Antibody design against a bacterial DUF86 domain-containing protein

A helical leucine, flanked in sequence by an arginine and a tryptophan, gives this site on the DUF86 domain-containing protein a hydrophobic center, with acidic residues around it. The binder is an antibody Fv. All structures and binding effects here come from model predictions and are not experimental findings.

Target: MRIPDRIRVEHIDEAISEIESYIAGVTEEEFRESSLIRSATIRQFEIIGEAANAVSEEFENQHPEIPWRLWANFRNVLIHQYFGVDYAEVYKTVQNDMPELKSHIRNILSHSQAES

Starting design: VH: EVQLVESGPALVKPTQTLTLTCSFSGFSLSTTGVYVSWIRQPPGKALEWLALIEIAEDDDYITYSSSLKTRLTISKDTSKSQVVLTMTNMDPVDTATYYCARLGGGSSFLKGGLALWGRGTLVTVSS VL: QPVLTQPPSASGTPGQRVTISCSGSSSIILKYRLSWYQQVPGTAPKLLIYGANNRPSGVPDRFSGSKSATSASLAISGLQSEDEADYYCAAAKLTRNISMVFGGGTKLTVL

Here is the predicted structure of the unmutated complex.
Amino acid sequence: MRIPDRIRVEHIDEAISEIESYIAGVTEEEFRESSLIRSATIRQFEIIGEAANAVSEEFENQHPEIPWRLWANFRNVLIHQYFGVDYAEVYKTVQNDMPELKSHIRNILSHSQAES
Amino acid sequence: EVQLVESGPALVKPTQTLTLTCSFSGFSLSTTGVYVSWIRQPPGKALEWLALIEIAEDDDYITYSSSLKTRLTISKDTSKSQVVLTMTNMDPVDTATYYCARLGGGSSFLKGGLALWGRGTLVTVSS
Amino acid sequence: QPVLTQPPSASGTPGQRVTISCSGSSSIILKYRLSWYQQVPGTAPKLLIYGANNRPSGVPDRFSGSKSATSASLAISGLQSEDEADYYCAAAKLTRNISMVFGGGTKLTVL
Repeated sequence: MRIPDRIRVEHIDEAISEIESYIAGVTEEEFRESSLIRSATIRQFEIIGEAANAVSEEFENQHPEIPWRLWANFRNVLIHQYFGVDYAEVYKTVQNDMPELKSHIRNILSHSQAES
Repeated sequence: EVQLVESGPALVKPTQTLTLTCSFSGFSLSTTGVYVSWIRQPPGKALEWLALIEIAEDDDYITYSSSLKTRLTISKDTSKSQVVLTMTNMDPVDTATYYCARLGGGSSFLKGGLALWGRGTLVTVSS
Repeated sequence: QPVLTQPPSASGTPGQRVTISCSGSSSIILKYRLSWYQQVPGTAPKLLIYGANNRPSGVPDRFSGSKSATSASLAISGLQSEDEADYYCAAAKLTRNISMVFGGGTKLTVL
């Protein structure tokens, strides 16, 4: 059974909320020094990447405002950089890129009730 | 430090196949989400996107301009830090400066944009 | 094929504010990732603006970008003689089938 695209989007929204709770009040220095917060945050980005990769091509074409290919590939980047992972770059992604994704995801979820 | 350099013939005859190489340095195998794109610019004219390939992915992720895809082949050799573009059946209208450029990498990864460009190589197609 | 339309030229005097437009369908302007490039004659393009309104490191804050439903805009405040260049807008669809399109370019003359 194929998981609906909207459920994949809900998974992304949930992962974003988890990251926000982990990072609340956390400085970049505290992030780099906490293996617990780092590991939890990275796991949620993996979930975001998996969901972005699983969304159908038609759904992606309806929502090209999200860089789906780059988010899907972000999971692979995290894995391939295990020995050289730059945790400052992960923290920057939370601060600089995740808010835009959140906005687009929430907009998609809010419009499902307005569909004809 | 991070550099892309295009190389290839300055002159190609009509009907011949063009082969261009983009050599890059300053990337490690751990460089995140890096794509190399080819763009051309006929003299005095606009930029035209041609193709894109992902550098660090196990699968060959490749896309082509829809209007030119039957004439284009892009490939990579990560051991040589090179990307190669092949364009078949060259015609005088294909005379242009050819650029390679990088999409992704660093802090601009998820926002797009071609942040790093080679200086270009002029290819003239003439008999 | 997506089309981005720019005026072929624009001009201003030093110190003025100049705006360069980039028109397209609302599906492109509102949804694709927009960027702007500066090309000084004889050189490669340089990224000025990405994601419609973000500046890379090293780009002065007098360059700014914005968009509306069918148009993107590059604004240059405090115009300087070195801003004389060609300016290209671009749109990227960053789905599983990545594609890009450039506008026709605008030649900016500083009078």

Numbering runs sequentially along each chain. Binder residues are marked HC (heavy chain) or LC (light chain), and unmarked residues belong to the target. At the start, HC Y35, HC F109 and HC L110 gather around that leucine, L70. HC E54 pairs with R69, HC K111 with D97 and E100, and LC R96 with E60.

The first mutant combines HC D58->S, HC L110->W and LC T95->L, which together are predicted to hurt binding. HC 58 stays off the target, the tryptophan adds F74 to its contacts with L70, W71 and D97, and LC L95 adds W68. However, hydrogen bonds to E57 and the E65 backbone disappear. The extra bulk may displace the light-chain loops, though no single substitution can be blamed.

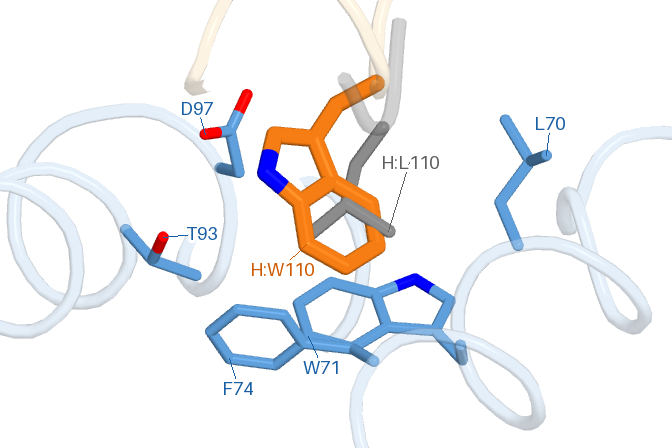
HC L110->W beside target L70, W71, F74 and D97, with the old side chain gray, the new one orange and the target blue. Here and below, any dashes link polar atoms that lie close in one sampled model; a bond that most other predictions lack is treated as absent in the text.

The HC G106->S mutant is compared with the running best, still the starting design, and its predicted binding is equivalent. Glycine and serine both only graze E89, so the new hydroxyl seems to find little use.

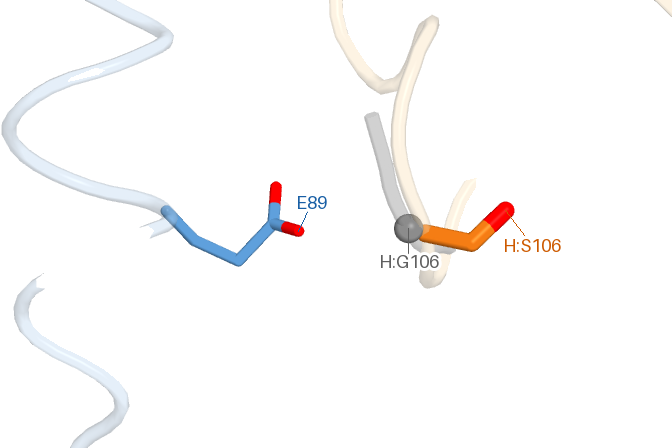
HC G106->S near target E89.

Against the running best, LC Y32->F likely ties on binding. Either ring rests on P64, suggesting that the hydroxyl is dispensable. Neighboring LC R33 loses its hydrogen bond to the E65 backbone at no apparent cost.

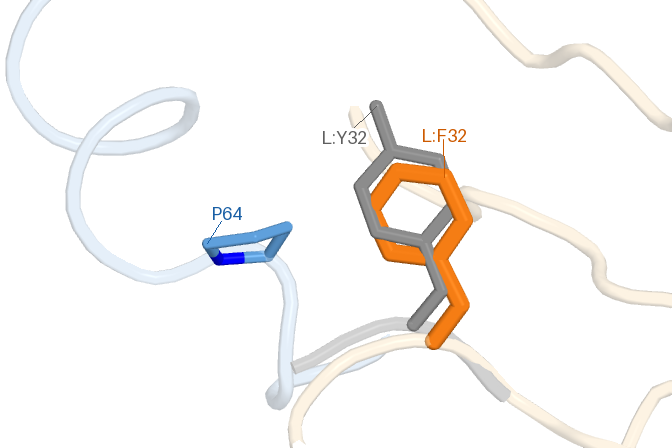
LC Y32->F beside target P64.

LC L94->P is predicted to hurt binding. The leucine in CDR-L3 lies against P67 while its backbone hydrogen-bonds to the backbones of W68 and R69. Proline loses that pairing and only brushes P64, I66 and P67. Its missing amide hydrogen and constrained backbone probably explain the result, despite new heavy-chain contacts.

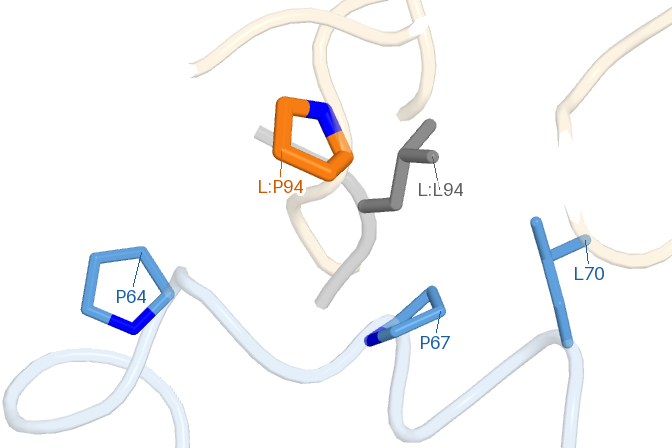
LC L94->P with target P64, P67 and L70.

With HC E57->D, computed binding matches the running best. The CDR-H2 glutamate has no lasting partner and the shorter aspartate merely skims H80, as fits a peripheral position.

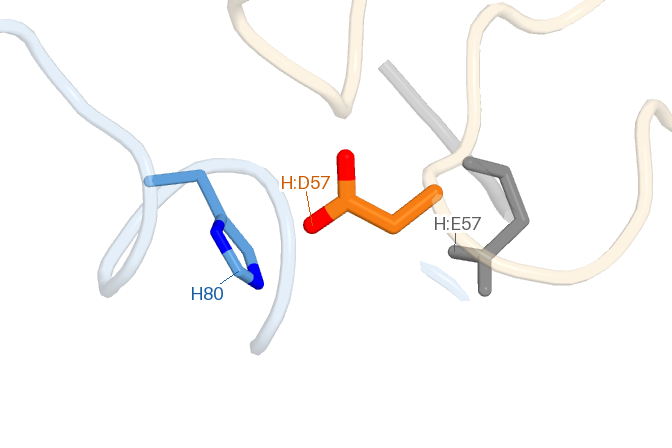
HC E57->D near target H80, with the old binder laid onto the new pose.

Against the running best, LC L94->M likely wins on binding. Methionine keeps the backbone pairing and the P67 contact, and also reaches L70. A longer, flexible nonpolar chain plausibly fills this space better. Elsewhere, HC T32 gains a hydrogen bond to N76 and HC K111 loses its salt bridge to E100, among other shifts. This mutant becomes the running best.

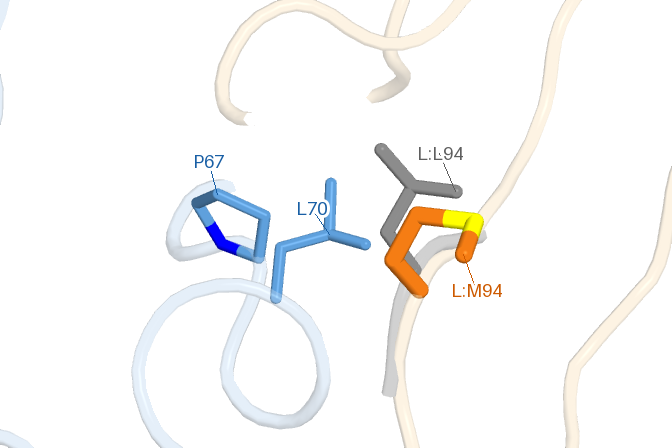
LC L94->M with target P67 and L70.

LC K31->Y is predicted to hurt binding severely. The CDR-L1 lysine lies along P64 and E65, where a flexible, positive chain suits the nearby acid. With tyrosine the complex cannot be placed reliably, so there are no new contacts to explain the loss.

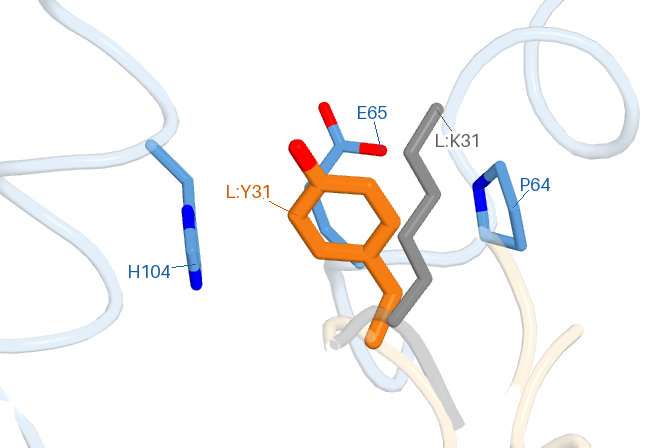
LC K31->Y with target P64, E65 and H104.

The HC Y35->F mutant is set against the running best, and its predicted binding is better. The CDR-H1 tyrosine touches L70 and hydrogen-bonds to N73 and the R69 backbone. Phenylalanine gives up those bonds and nestles against all of these residues. The hydroxyl may not repay the cost of shedding water here. The substitution is carried forward.

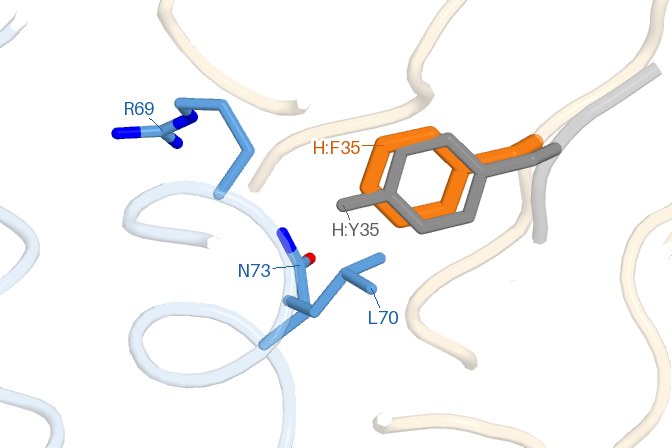
HC Y35->F among target R69, L70 and N73.

Against the running best, HC L103->Y likely loses on binding. Both side chains make only glancing contact with L70, but HC F109 comes away from L70, and hydrogen bonds to E89 and N96 are lost. The larger ring may reshape CDR-H3.

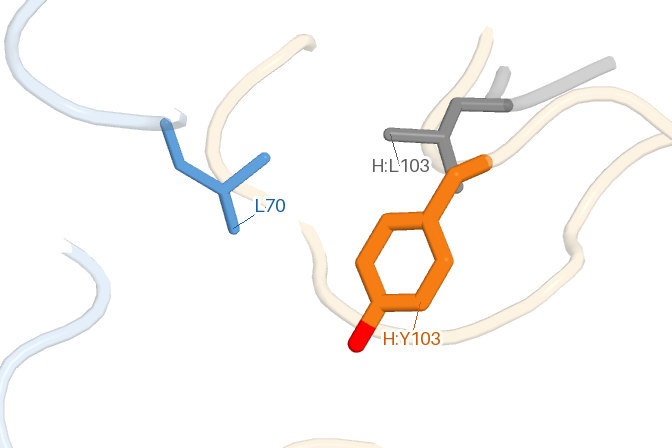
HC L103->Y near target L70.

HC F109->Y is predicted neither to help nor to hurt binding. The ring stays against L70, F74 and V77, trading its N73 contact for a hydrogen bond to the L70 backbone. The exchange appears even, and phenylalanine stays.

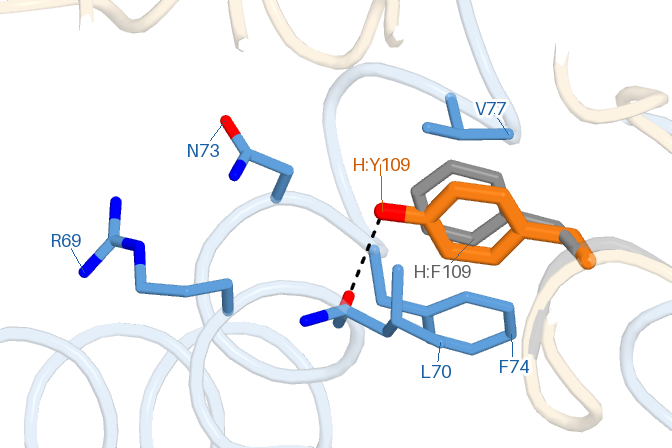
HC F109->Y among target L70, N73, F74 and V77.

A mutant carrying HC G105->L, LC R33->L and LC I98->K is computed to bind better than the running best. Where glycine had no regular partner, HC L105 meets V77 and hydrogen-bonds through its backbone to Q81. LC L33 keeps the P67 contact but gives up arginine's bonds to E100 and the E65 backbone. LC K98, replacing a disengaged isoleucine, lies against R69 although both are positive. Added nonpolar contact may outweigh the polar losses, but the credit cannot be divided. All three substitutions enter the running best.

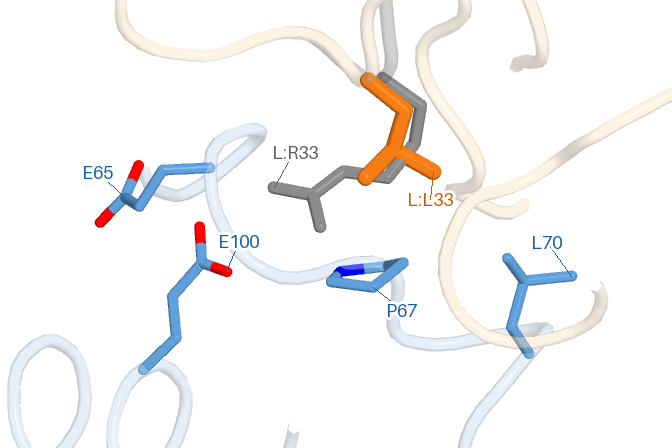
LC R33->L with target E65, P67, L70 and E100.

Against the running best, HC L110->M with LC R96->Y and LC K98->Y likely loses on binding. The methionine keeps leucine's contacts, while LC Y98 leaves R69. LC Y96 gains a hydrogen bond to E57 but forfeits the E60 salt bridge and the bonds to the N53 and V55 backbones. Losing a positive charge on this acidic patch is a plausible cause, though it is not isolated.

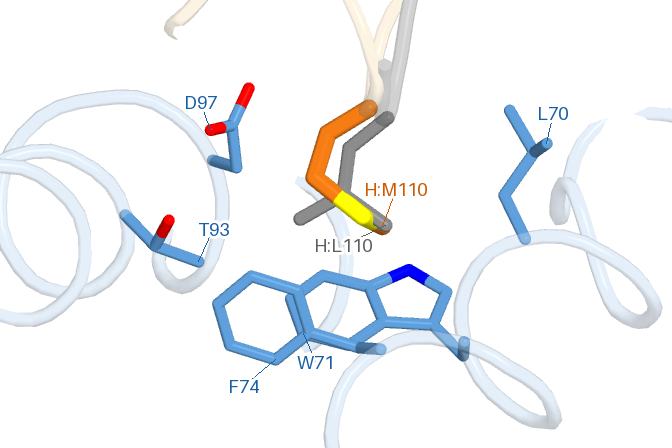
HC L110->M beside target L70, W71, F74 and D97.

LC L33->Y is predicted to hurt binding badly. Tyrosine keeps P67 and restores a hydrogen bond to the E65 backbone, yet CDR-H3 loses bonds to Q81 and E89. A rigid ring may fit poorly where arginine and leucine can adapt, although the contacts do not account for so large a drop.

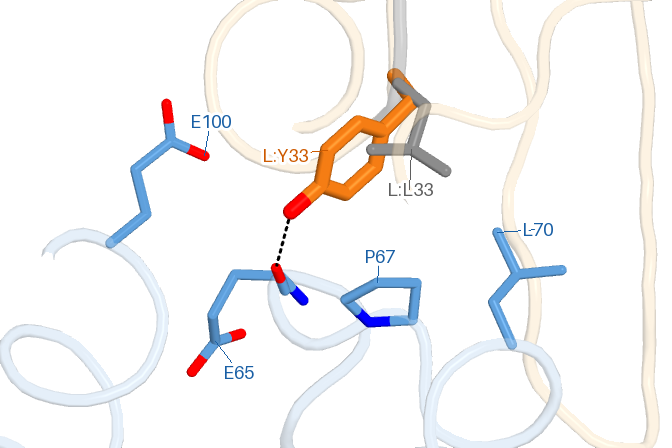
LC L33->Y with target E65, P67, L70 and E100.

The HC G112->S mutant is weighed against the running best, and its predicted binding is far worse. Both residues scarcely reach L70, but the heavy chain loses contacts with N76, V77 and H80 while CDR-L1 gains some at P64 and E65. CDR-H3 may need glycine's small size or backbone freedom to sit properly.

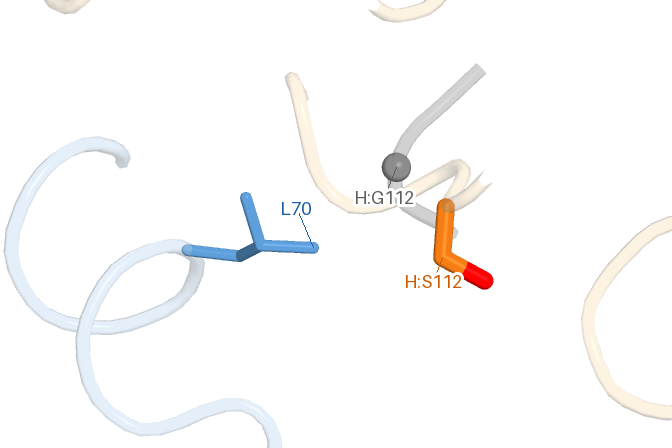
HC G112->S near target L70.

Against the running best, LC R96->K likely ties on binding. Lysine still lies along E57 and E60 and hydrogen-bonds to the V55 backbone, but lacks the N53 bond and the E60 salt bridge. A long, positive chain seems to suffice without that particular pairing. Arginine is retained.

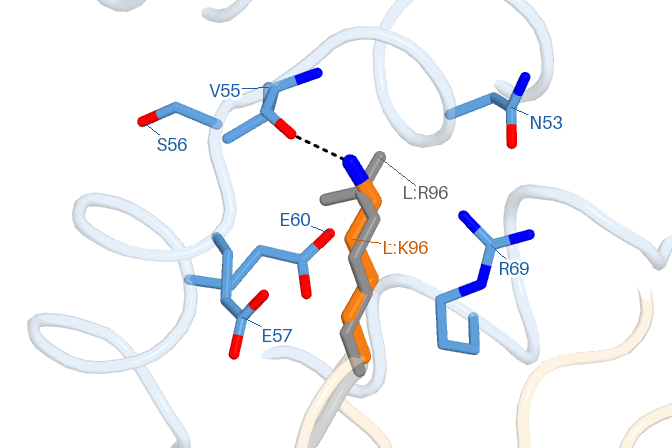
LC R96->K with target N53, V55, E57, E60 and R69.

Together, HC L110->I, LC T95->S and LC R96->Y are predicted to hurt binding. Isoleucine keeps leucine's contacts, and the serine stays on E60 while adding a hydrogen bond to N61. The tyrosine loses the E60 salt bridge and the N53 and V55 bonds, and HC L105 leaves V77 and Q81. LC Y96 is common to two losing mutants, which makes it a suspect without proving it responsible.

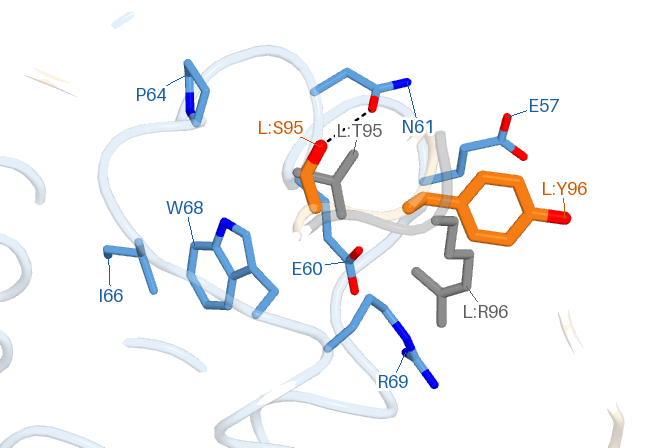
LC R96->Y and LC T95->S with target E57, E60, N61 and R69.

The best design overall carries HC Y35->F, HC G105->L, LC R33->L, LC L94->M and LC I98->K. Its interface is modelled with confidence, and it is predicted to bind far better than the start.

Final design: VH: EVQLVESGPALVKPTQTLTLTCSFSGFSLSTTGVFVSWIRQPPGKALEWLALIEIAEDDDYITYSSSLKTRLTISKDTSKSQVVLTMTNMDPVDTATYYCARLGLGSSFLKGGLALWGRGTLVTVSS VL: QPVLTQPPSASGTPGQRVTISCSGSSSIILKYLLSWYQQVPGTAPKLLIYGANNRPSGVPDRFSGSKSATSASLAISGLQSEDEADYYCAAAKMTRNKSMVFGGGTKLTVL

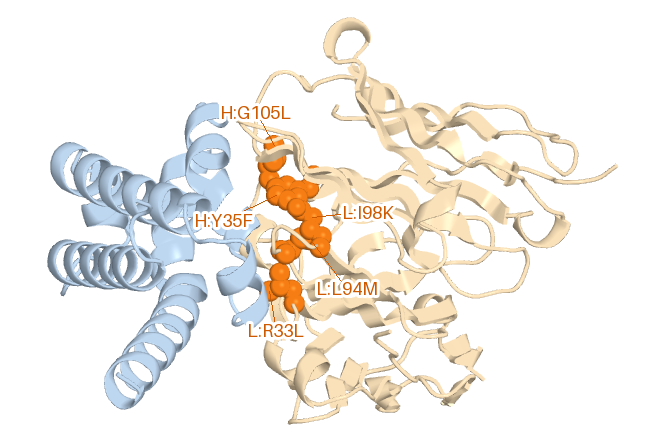
The whole final complex, with the target pale blue, the binder pale orange and side chains that differ from the start as orange spheres.

For this target, the predictions favor nonpolar cover over P67, L70, W71, F74 and V77. That means phenylalanine at HC 35, either phenylalanine or tyrosine at HC 109, and methionine at LC 94 with its backbone paired to W68 and R69. Leucines at HC 105, HC 110 and LC 33 complete the cover, though their individual worth is less certain. Around it, the best model keeps complementary charges: arginine at LC 96 near E57 and E60, where lysine also serves, lysine at HC 111 facing D97 and E100, and untested HC E54 facing R69.

The predictions argue against proline at LC 94, tyrosine at LC 31, LC 33 or HC 103, serine in place of HC G112 and, more tentatively, tyrosine at LC 96. An added hydrogen bond is no assurance of better computed binding, and residues that hardly meet the target may still hold the loops in place.